# Editing a nanobody against Legionella TrbI

The nanobody covers a mostly helical surface of TrbI, an F pilus extension/retraction protein from Legionella, where hydrophobic side chains lie beside lysines and glutamates. None of this has been assayed: the structures and all effects on binding are model predictions.

Target sequence: MNKVLSTVLSIGVPLLILQGFNFWLMKPKNIGTVDIVAITSEFVRNEAKNNHSKQEKETAIKSFSYRLEASLNELSRSQSLIILPKEAVIKGGTDYTQTVISMIQKEAES

Starting nanobody: QVQLVETGGGLVQPGGSLRLSCTASGFTLSDYVLTWYRQAPGKQRELVAVITRSGGTTNYTDSVRGRFTISRDNTKNMVYLQMNSLKPEDTAVYYCNVLIGSSWGQGTQVTVSS

In silico complex, binder last:
């Protein structure tokens, strides 16, 4: 009786941990699309309407550049997504372009 | 003062390839999304390709998708545009820039002649 319990703890518990790790690694990811050309084009159009100095424009571009990458990383992580351009997906996948635009705007407000 | 320099243009036959390079002085390119633009004679400057700060995400305008590849090497402060399967309509001056940056370089002429 005690030998059976010791064997289960010595072998069974490590095997369960290894199985759980394997399931974690094998979790499926969804496909999402983001059009970063459209996002950057919209930023350019909006920034052109602003009366900013050269330095203010460069700061805005840098801030946008960091927020875009942060938003893509957070979207990929939070939604378990592989992010592709729209043209790489023949059918299916959810378009997250507007979600990324909203995330960029929220980070600017913070 | 920011200065972006484009190199690698030239004359090439249809179906050929060129690799453009973008370097910067006084400027750390790895802080910015970087964009290649082009301007054909008599046309407005148009966006060609976009790459995020880390190079993890890229995208292209429809007319070059599948033929052009943007990449970057942040350790060298360099961004590249590999252009394959070139067509006469790709003839233009090519510029790199940080979206709507403070100044444009001279650009590099790409001519695809049939």
């Amino acid at each position: 009786m005690n030998k059976v319990l010791s064997t289960v703890l010595s072998i069974g518990v490590p095997l369960l941990i290894l199985q759980g790790f394997n399931f974690w690694l094998m979790k499926p990811k969804n496909i999402g699309t983001v059009d970063i050309v459209a996002i950057t084009s919209e930023f350019v159009r909006n920034e052109a309407k602003n009366n900013h100095s050269k330095q203010e424009k460069e700061t805005a571009i840098k801030s946008f550049s960091y927020r875009l990458e942060a938003s893509l990383n957070e979207l990929s992580r939070s939604q378990s997504l592989i992010i592709l351009p729209k043209e790489a997906v023949i059918k299916g996948g959810t378009d997250y372009t507007q979600t990324v635009i909203s995330m960029i705007q929220k980070e600017a407000e913070s | 003062q920011v200065q972006l320099v484009e190199t690698g243009g030239g004359l090439v036959q249809p179906g050929g390839s060129l690799r453009l390079s973008c370097t910067a002085s006084g400027f750390t390119l790895s802080d910015y999304v970087l964009t290649w633009y082009r301007q054909a004679p008599g046309k407005q400057r148009e966006l060609v390709a976009v790459i995020t700060r880390s190079g993890g995400t890229t995208n292209y305008t429809d007319s070059v998708r599948g033929r052009f590849t943007i990449s970057r090497d942040n350790t060298k402060n360099m961004v590249y545009l590999q252009m394959n399967s070139l067509k006469p309509e790709d003839t233009a001056v090519y510029y790199c820039n940080v979206l709507i940056g403070s100044s444009w370089g001279q650009g590099t002429q790409v001519t695809v002649s049939s």

Numbering is sequential along each chain, not an antibody scheme. Edits are always to the binder, and the parent is the best design so far.

## Tyr32Trp

Tyr32 in CDR1 rests against target Ile61 and Lys62. With tryptophan there, the design is a poorer predicted binder and has no reliable pose. The larger ring may fit badly, so tyrosine stays.

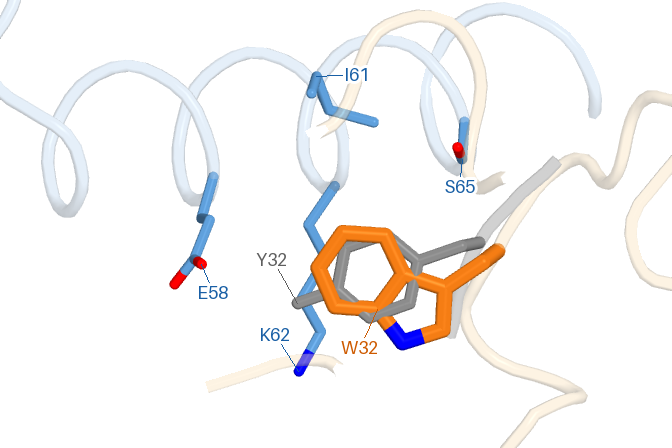
Tyr32Trp near target Ile61 and Lys62, with the old side chain gray, the new one orange and target residues blue. These views use one predicted model apiece and draw its polar contacts as dashes; the text counts only contacts that most of the models share.

## Tyr32Gln + Val33Ala + Thr58Phe + Gly101Pro

Next to Tyr32, binder Val33 holds target Ser65 through packing and a backbone hydrogen bond. Thr58 in CDR2 grazes target Ile36, while Gly101 in CDR3 has no lasting contact.

The calculation strongly disfavors this set and cannot place it confidently. Lost CDR1 packing or a proline-constrained CDR3 could be responsible.

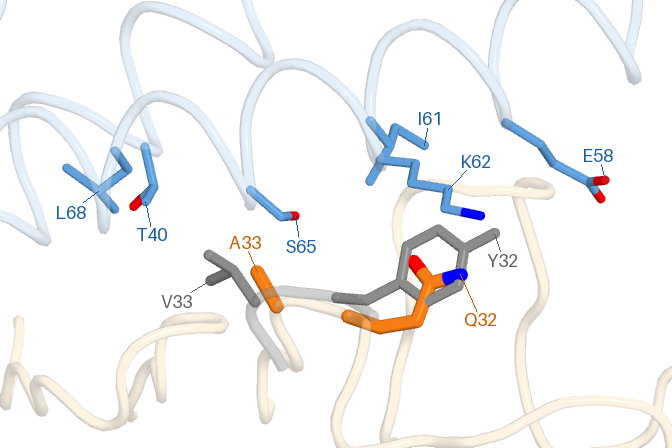
Val33Ala and Tyr32Gln, overlaid on the parent's pose, near target Ile61, Lys62 and Ser65.

## Thr57Tyr

Thr57 in CDR2 touches target Ile36 and Leu72. The tyrosine version is a better predicted binder and becomes the parent.

The ring keeps both contacts, reaches target Ile83 and hydrogen-bonds to target Asn73, while binder Arg53 gains packing against target Glu69. Tyrosine probably covers a hydrophobic patch that threonine is too short to span.

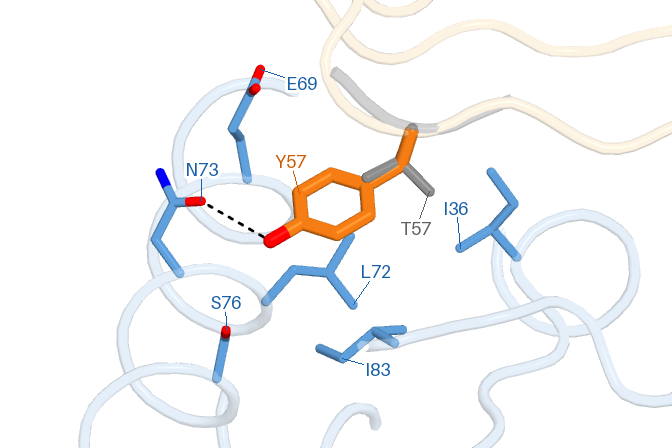
Thr57Tyr among target Ile36, Leu72, Asn73 and Ile83.

## Tyr32Asp + Val50Pro + Gly56Ser + Ile100Arg

Tyr32 lies on target Ile61 and Lys62, and CDR2's Val50 on target Ile36 and Val37. Gly56 in CDR2 brushes target Glu69, as Ile100 in CDR3 does target Ile61.

This is a far poorer predicted binder, without a dependable pose. Charges beside hydrophobic surface may be costly, and proline may distort the start of CDR2.

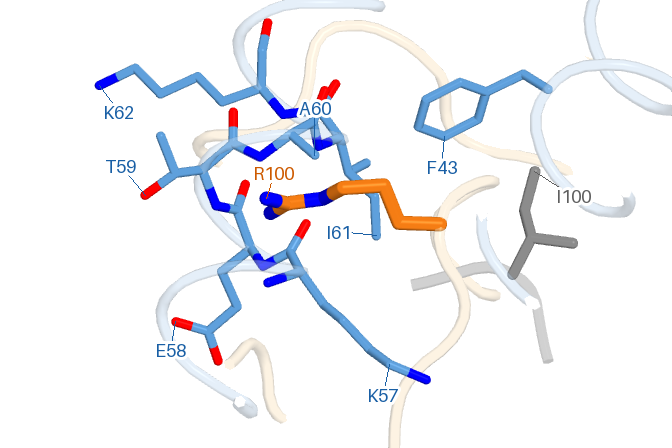
Ile100Arg, overlaid on the parent's pose, near target Phe43, Lys57 and Ile61.

## Ser54Met

Ser54 in CDR2 hydrogen-bonds to target Glu69, partly through backbone. Methionine leaves predicted binding about the same, and the parent keeps serine. The new side chain leans on Glu69 instead, so packing may roughly compensate for the lost hydrogen bonds.

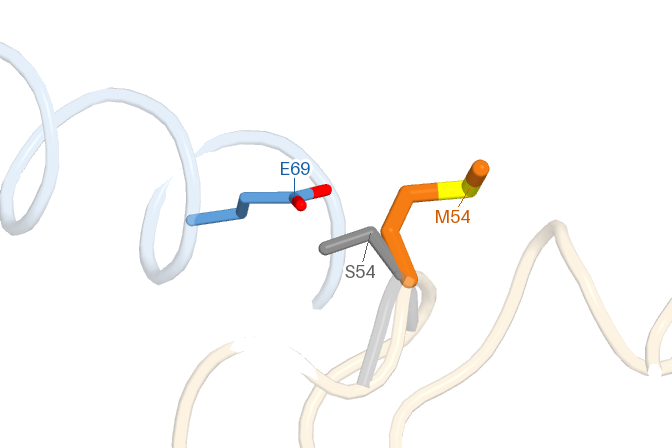
Ser54Met beside target Glu69.

## Asp31Arg + Val50Asp + Ser54Gly + Tyr57Gly

Asp31 in CDR1 forms a salt bridge with target Lys62 and a hydrogen bond with target Tyr66. Binder Val50 and Tyr57 cover the patch around target Ile36, and Ser54 holds target Glu69.

The combination is heavily disfavored by the calculation, and its pose is uncertain. Plausible causes include arginine facing a lysine, aspartate against hydrophobic surface and removal of the tyrosine ring.

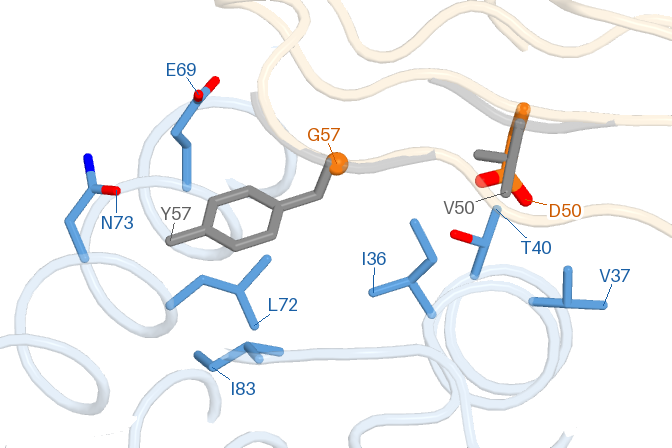
Tyr57Gly and Val50Asp, overlaid on the parent's pose, near target Ile36, Val37 and Leu72.

## Tyr57Arg

Tyr57 spans target Ile36, Leu72 and Ile83 and bonds to Asn73. Arginine alone makes a much poorer predicted binder that cannot be placed reliably. Length is apparently not enough, and a charged tip probably suits this patch badly.

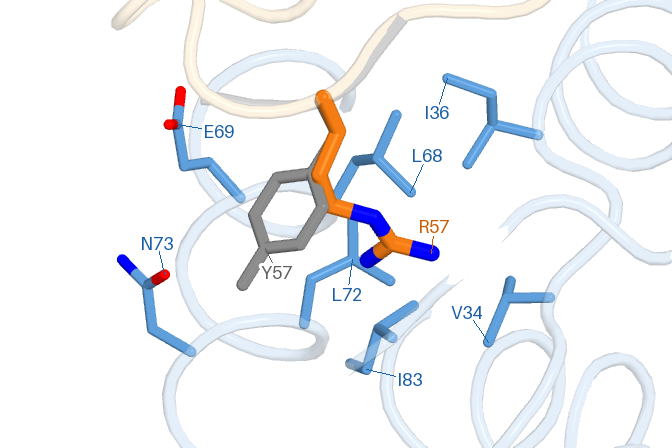
Tyr57Arg, overlaid on the parent's pose, near target Ile36, Leu72 and Ile83.

## Arg53Leu + Gly56Glu + Asn59Thr + Leu99Asn

In CDR2, Arg53 contacts target Tyr66 and Glu69, Gly56 skims that glutamate, and Asn59 touches target Val37. Leu99 in CDR3 meets target Ile61. The calculation strongly disfavors the design.

Leu53 retains arginine's partners and adds target Ser65, Thr59 adds target Ile36, and Asn99 shifts to target Val44. Glu56, however, sits near target Glu69. That repulsion, or the polar replacement for Leu99, may outweigh the gains.

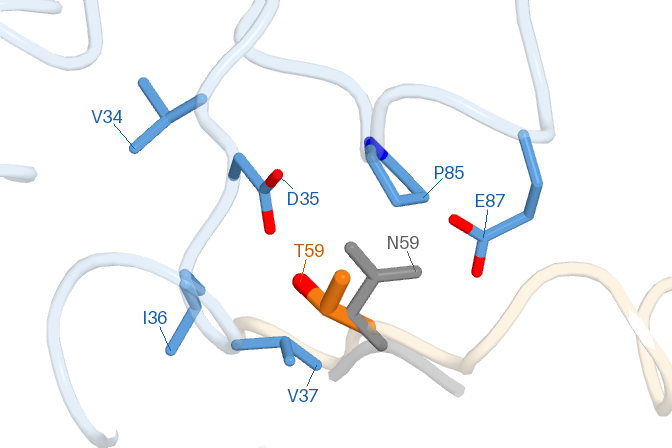
Asn59Thr near target Ile36 and Val37.

## Ile100Ala

Ile100 makes only glancing contact with target Ile61. Alanine is favored by the calculation and is carried forward.

The smaller residue nestles against target Phe43, Val44, Glu47 and Ile61 and makes a backbone hydrogen bond to target Lys57. Although binder Val50, Arg53 and Leu99 each lose some packing, trimming the side chain seems to let CDR3 settle closer.

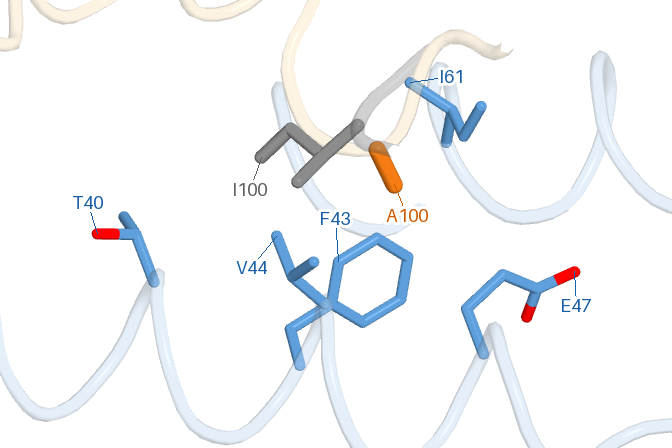
Ile100Ala among target Phe43, Val44, Glu47 and Ile61.

## Leu34Met + Thr52Ile + Gly101Ser + Ser102Asp

Leu34 in CDR1 has no stable target contact, and Thr52 in CDR2 touches target Leu68. In CDR3, Gly101 and Ser102 just reach target Ile61 and Lys57, respectively. Together the edits give a better predicted binder, the new parent.

Ile52 covers target Leu68, Glu69 and Leu72, and Asp102 forms a salt bridge with target Lys57. Met34 and Ser101 add no contacts. Binder Arg53 gains a hydrogen bond to target Tyr66, while Tyr57 loses its bond to target Asn73. The added packing and charge pairing are likely contributors, but neither is tested alone.

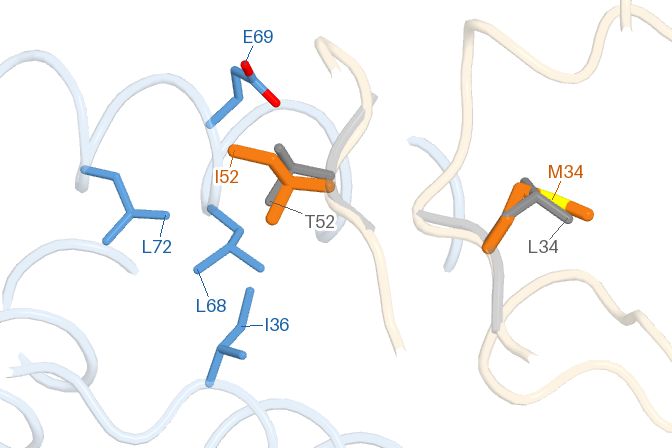
Thr52Ile and Leu34Met, with target Leu68, Glu69 and Leu72.

## Tyr32Phe + Val33Leu + Ser54Gly + Leu99Asp

Tyr32 now also hydrogen-bonds to target Glu58, while Val33 and Ser54 still hold target Ser65 and Glu69. Leu99 sits among target Thr40, Phe43, Val44 and Phe64. The result is a far poorer predicted binder.

Phe32 packs without the hydrogen bond, Leu33 and Gly54 keep only backbone bonds, and Asp99 retains only target Thr40. A carboxylate in that hydrophobic cluster is a reasonable suspect, though the other losses may matter.

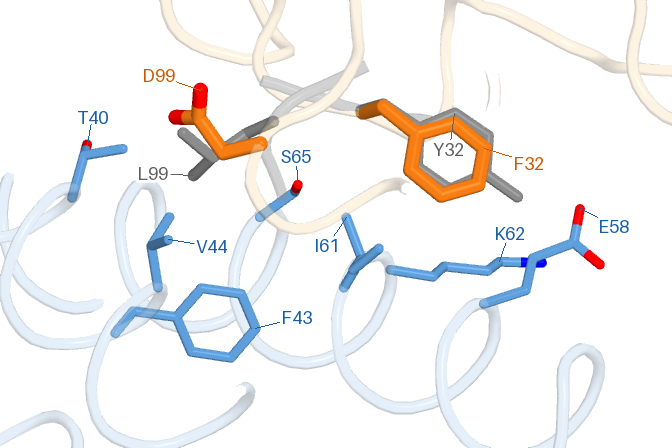
Leu99Asp and Tyr32Phe near target Thr40, Phe43, Glu58 and Ile61.

## Asn59Met

Asn59 rests on target Val37. The calculation strongly disfavors methionine here, even though it also reaches target Ile36 and Pro85. Binder Leu99 loses target Phe43, but the contacts do not really explain so large a drop.

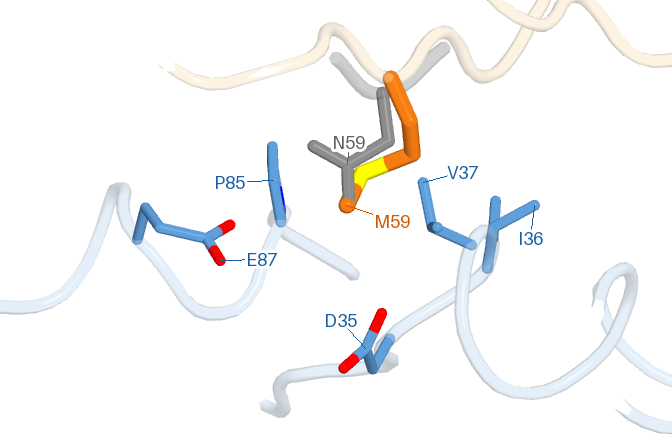
Asn59Met near target Ile36, Val37 and Pro85.

## Ile52Thr + Tyr57Ile + Ser101Tyr + Asp102Glu

Ile52 and Tyr57 share the patch around target Leu72, Ser101 grazes target Ile61, and Asp102 pairs with target Lys57. This design is a much poorer predicted binder.

Glu102 keeps the salt bridge, and Tyr101 contacts target Lys54, Glu58 and Ile61. But Thr52 hardly reaches the target, Ile57 misses target Ile83, and binder Ala100 loses its backbone bond and some packing. Both loops probably sit less snugly.

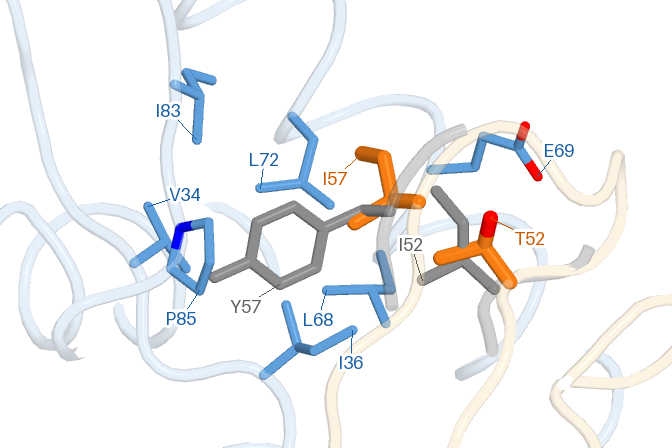
Tyr57Ile and Ile52Thr near target Leu68, Leu72 and Ile83.

## Phe27Arg

Phe27 in CDR1 lightly touches target Glu58. Arginine is disfavored by the calculation. It forms a salt bridge with that glutamate, but binder Ala100 loses its backbone bond to target Lys57, and the new pair may not repay that loss.

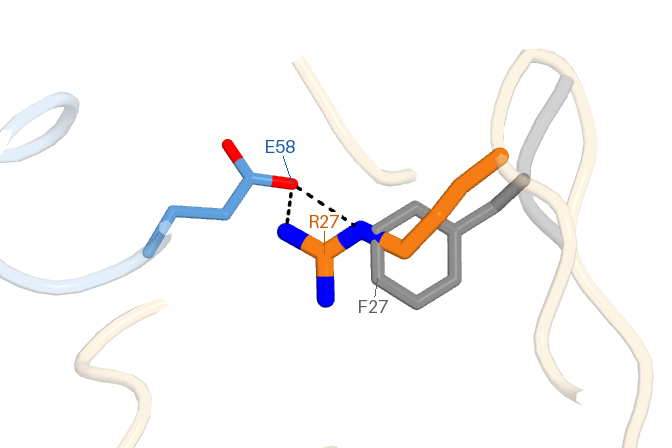
Phe27Arg beside target Glu58.

## Arg53Ser

Arg53 lies along target Ser65 and Tyr66, with a hydrogen bond to Tyr66 and a backbone bond to target Glu69. Serine yields a far poorer predicted binder.

Ser53 scarcely contacts the target, and binder Asp31 also loses its hold on Tyr66. Arginine therefore seems to support CDR1's contacts as well as making its own.

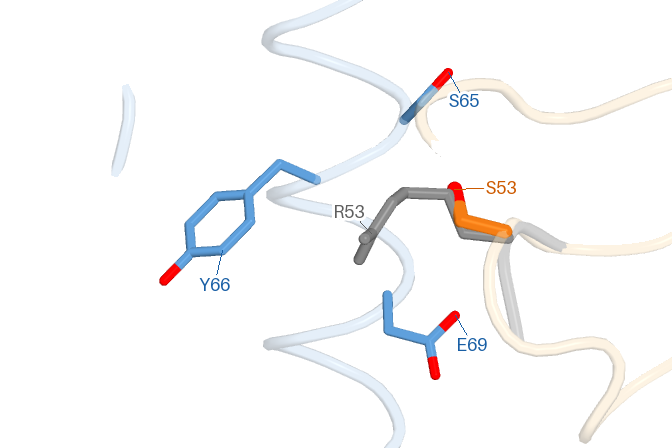
Arg53Ser near target Ser65, Tyr66 and Glu69.

## Asp31Trp + Tyr57Val + Ala100Lys + Asp102Ser

Asp31 and Asp102 pair with target Lys62 and Lys57. Tyr57 covers target Ile36, Leu72 and Ile83, and Ala100 tucks in by target Phe43 and Val44. The calculation heavily disfavors these edits.

Both salt bridges vanish. Trp31 touches only target Lys62, Val57 only target Ile36 and Lys100 only target Val44, while Ser102 has no steady partner. The cost is probably shared.

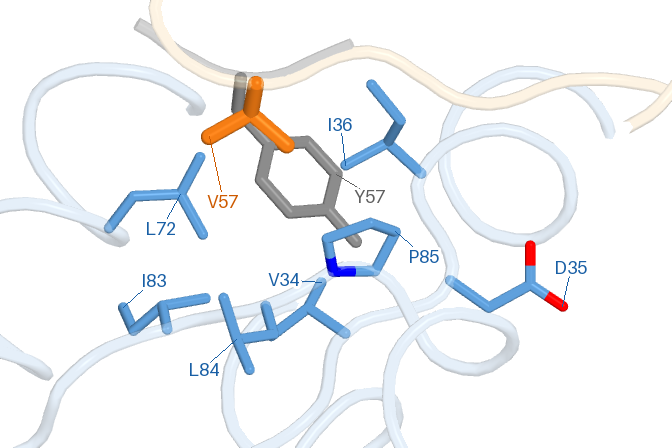
Tyr57Val near target Ile36, Leu72 and Ile83.

## Leu34Met + Thr52Ile + Thr57Tyr + Ile100Ala + Gly101Ser + Ser102Asp

These retained edits make the best design overall, a far better predicted binder than the start, with a confidently modelled interface.

Final nanobody: QVQLVETGGGLVQPGGSLRLSCTASGFTLSDYVMTWYRQAPGKQRELVAVIIRSGGYTNYTDSVRGRFTISRDNTKNMVYLQMNSLKPEDTAVYYCNVLASDSWGQGTQVTVSS

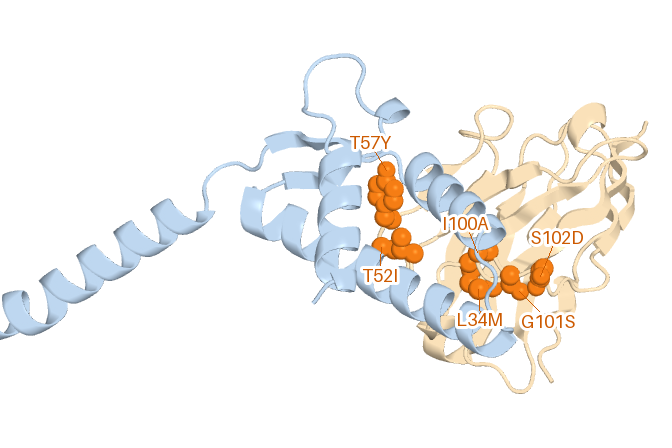
The final complex, with the target pale blue, the binder pale orange and changed side chains as orange spheres.

## What this target wants from a binder

In CDR2, the predictions favor hydrophobic cover over target Ile36, Leu68, Leu72 and Ile83. Tyrosine at binder position 57 has direct support, while Ile52 is supported only in combination. Binder Arg53 is favored beside target Tyr66, whereas position 54 accepts serine or methionine.

In CDR3, they favor a hydrophobic Leu99 and a small Ala100 against target Phe43 and Val44. The best design also offers Asp31 and Asp102 to target Lys62 and Lys57, and keeps Tyr32 against target Ile61.

The calculation disfavors arginine at binder positions 27 and 57, tryptophan at 32, serine at 53 and methionine at 59. Polar residues at 99, long basic ones at 100 and an acid facing target Glu69 also look risky, though they appear only alongside other edits. An extra contact is no guarantee of better predicted binding, especially when an existing CDR3 contact is lost with it.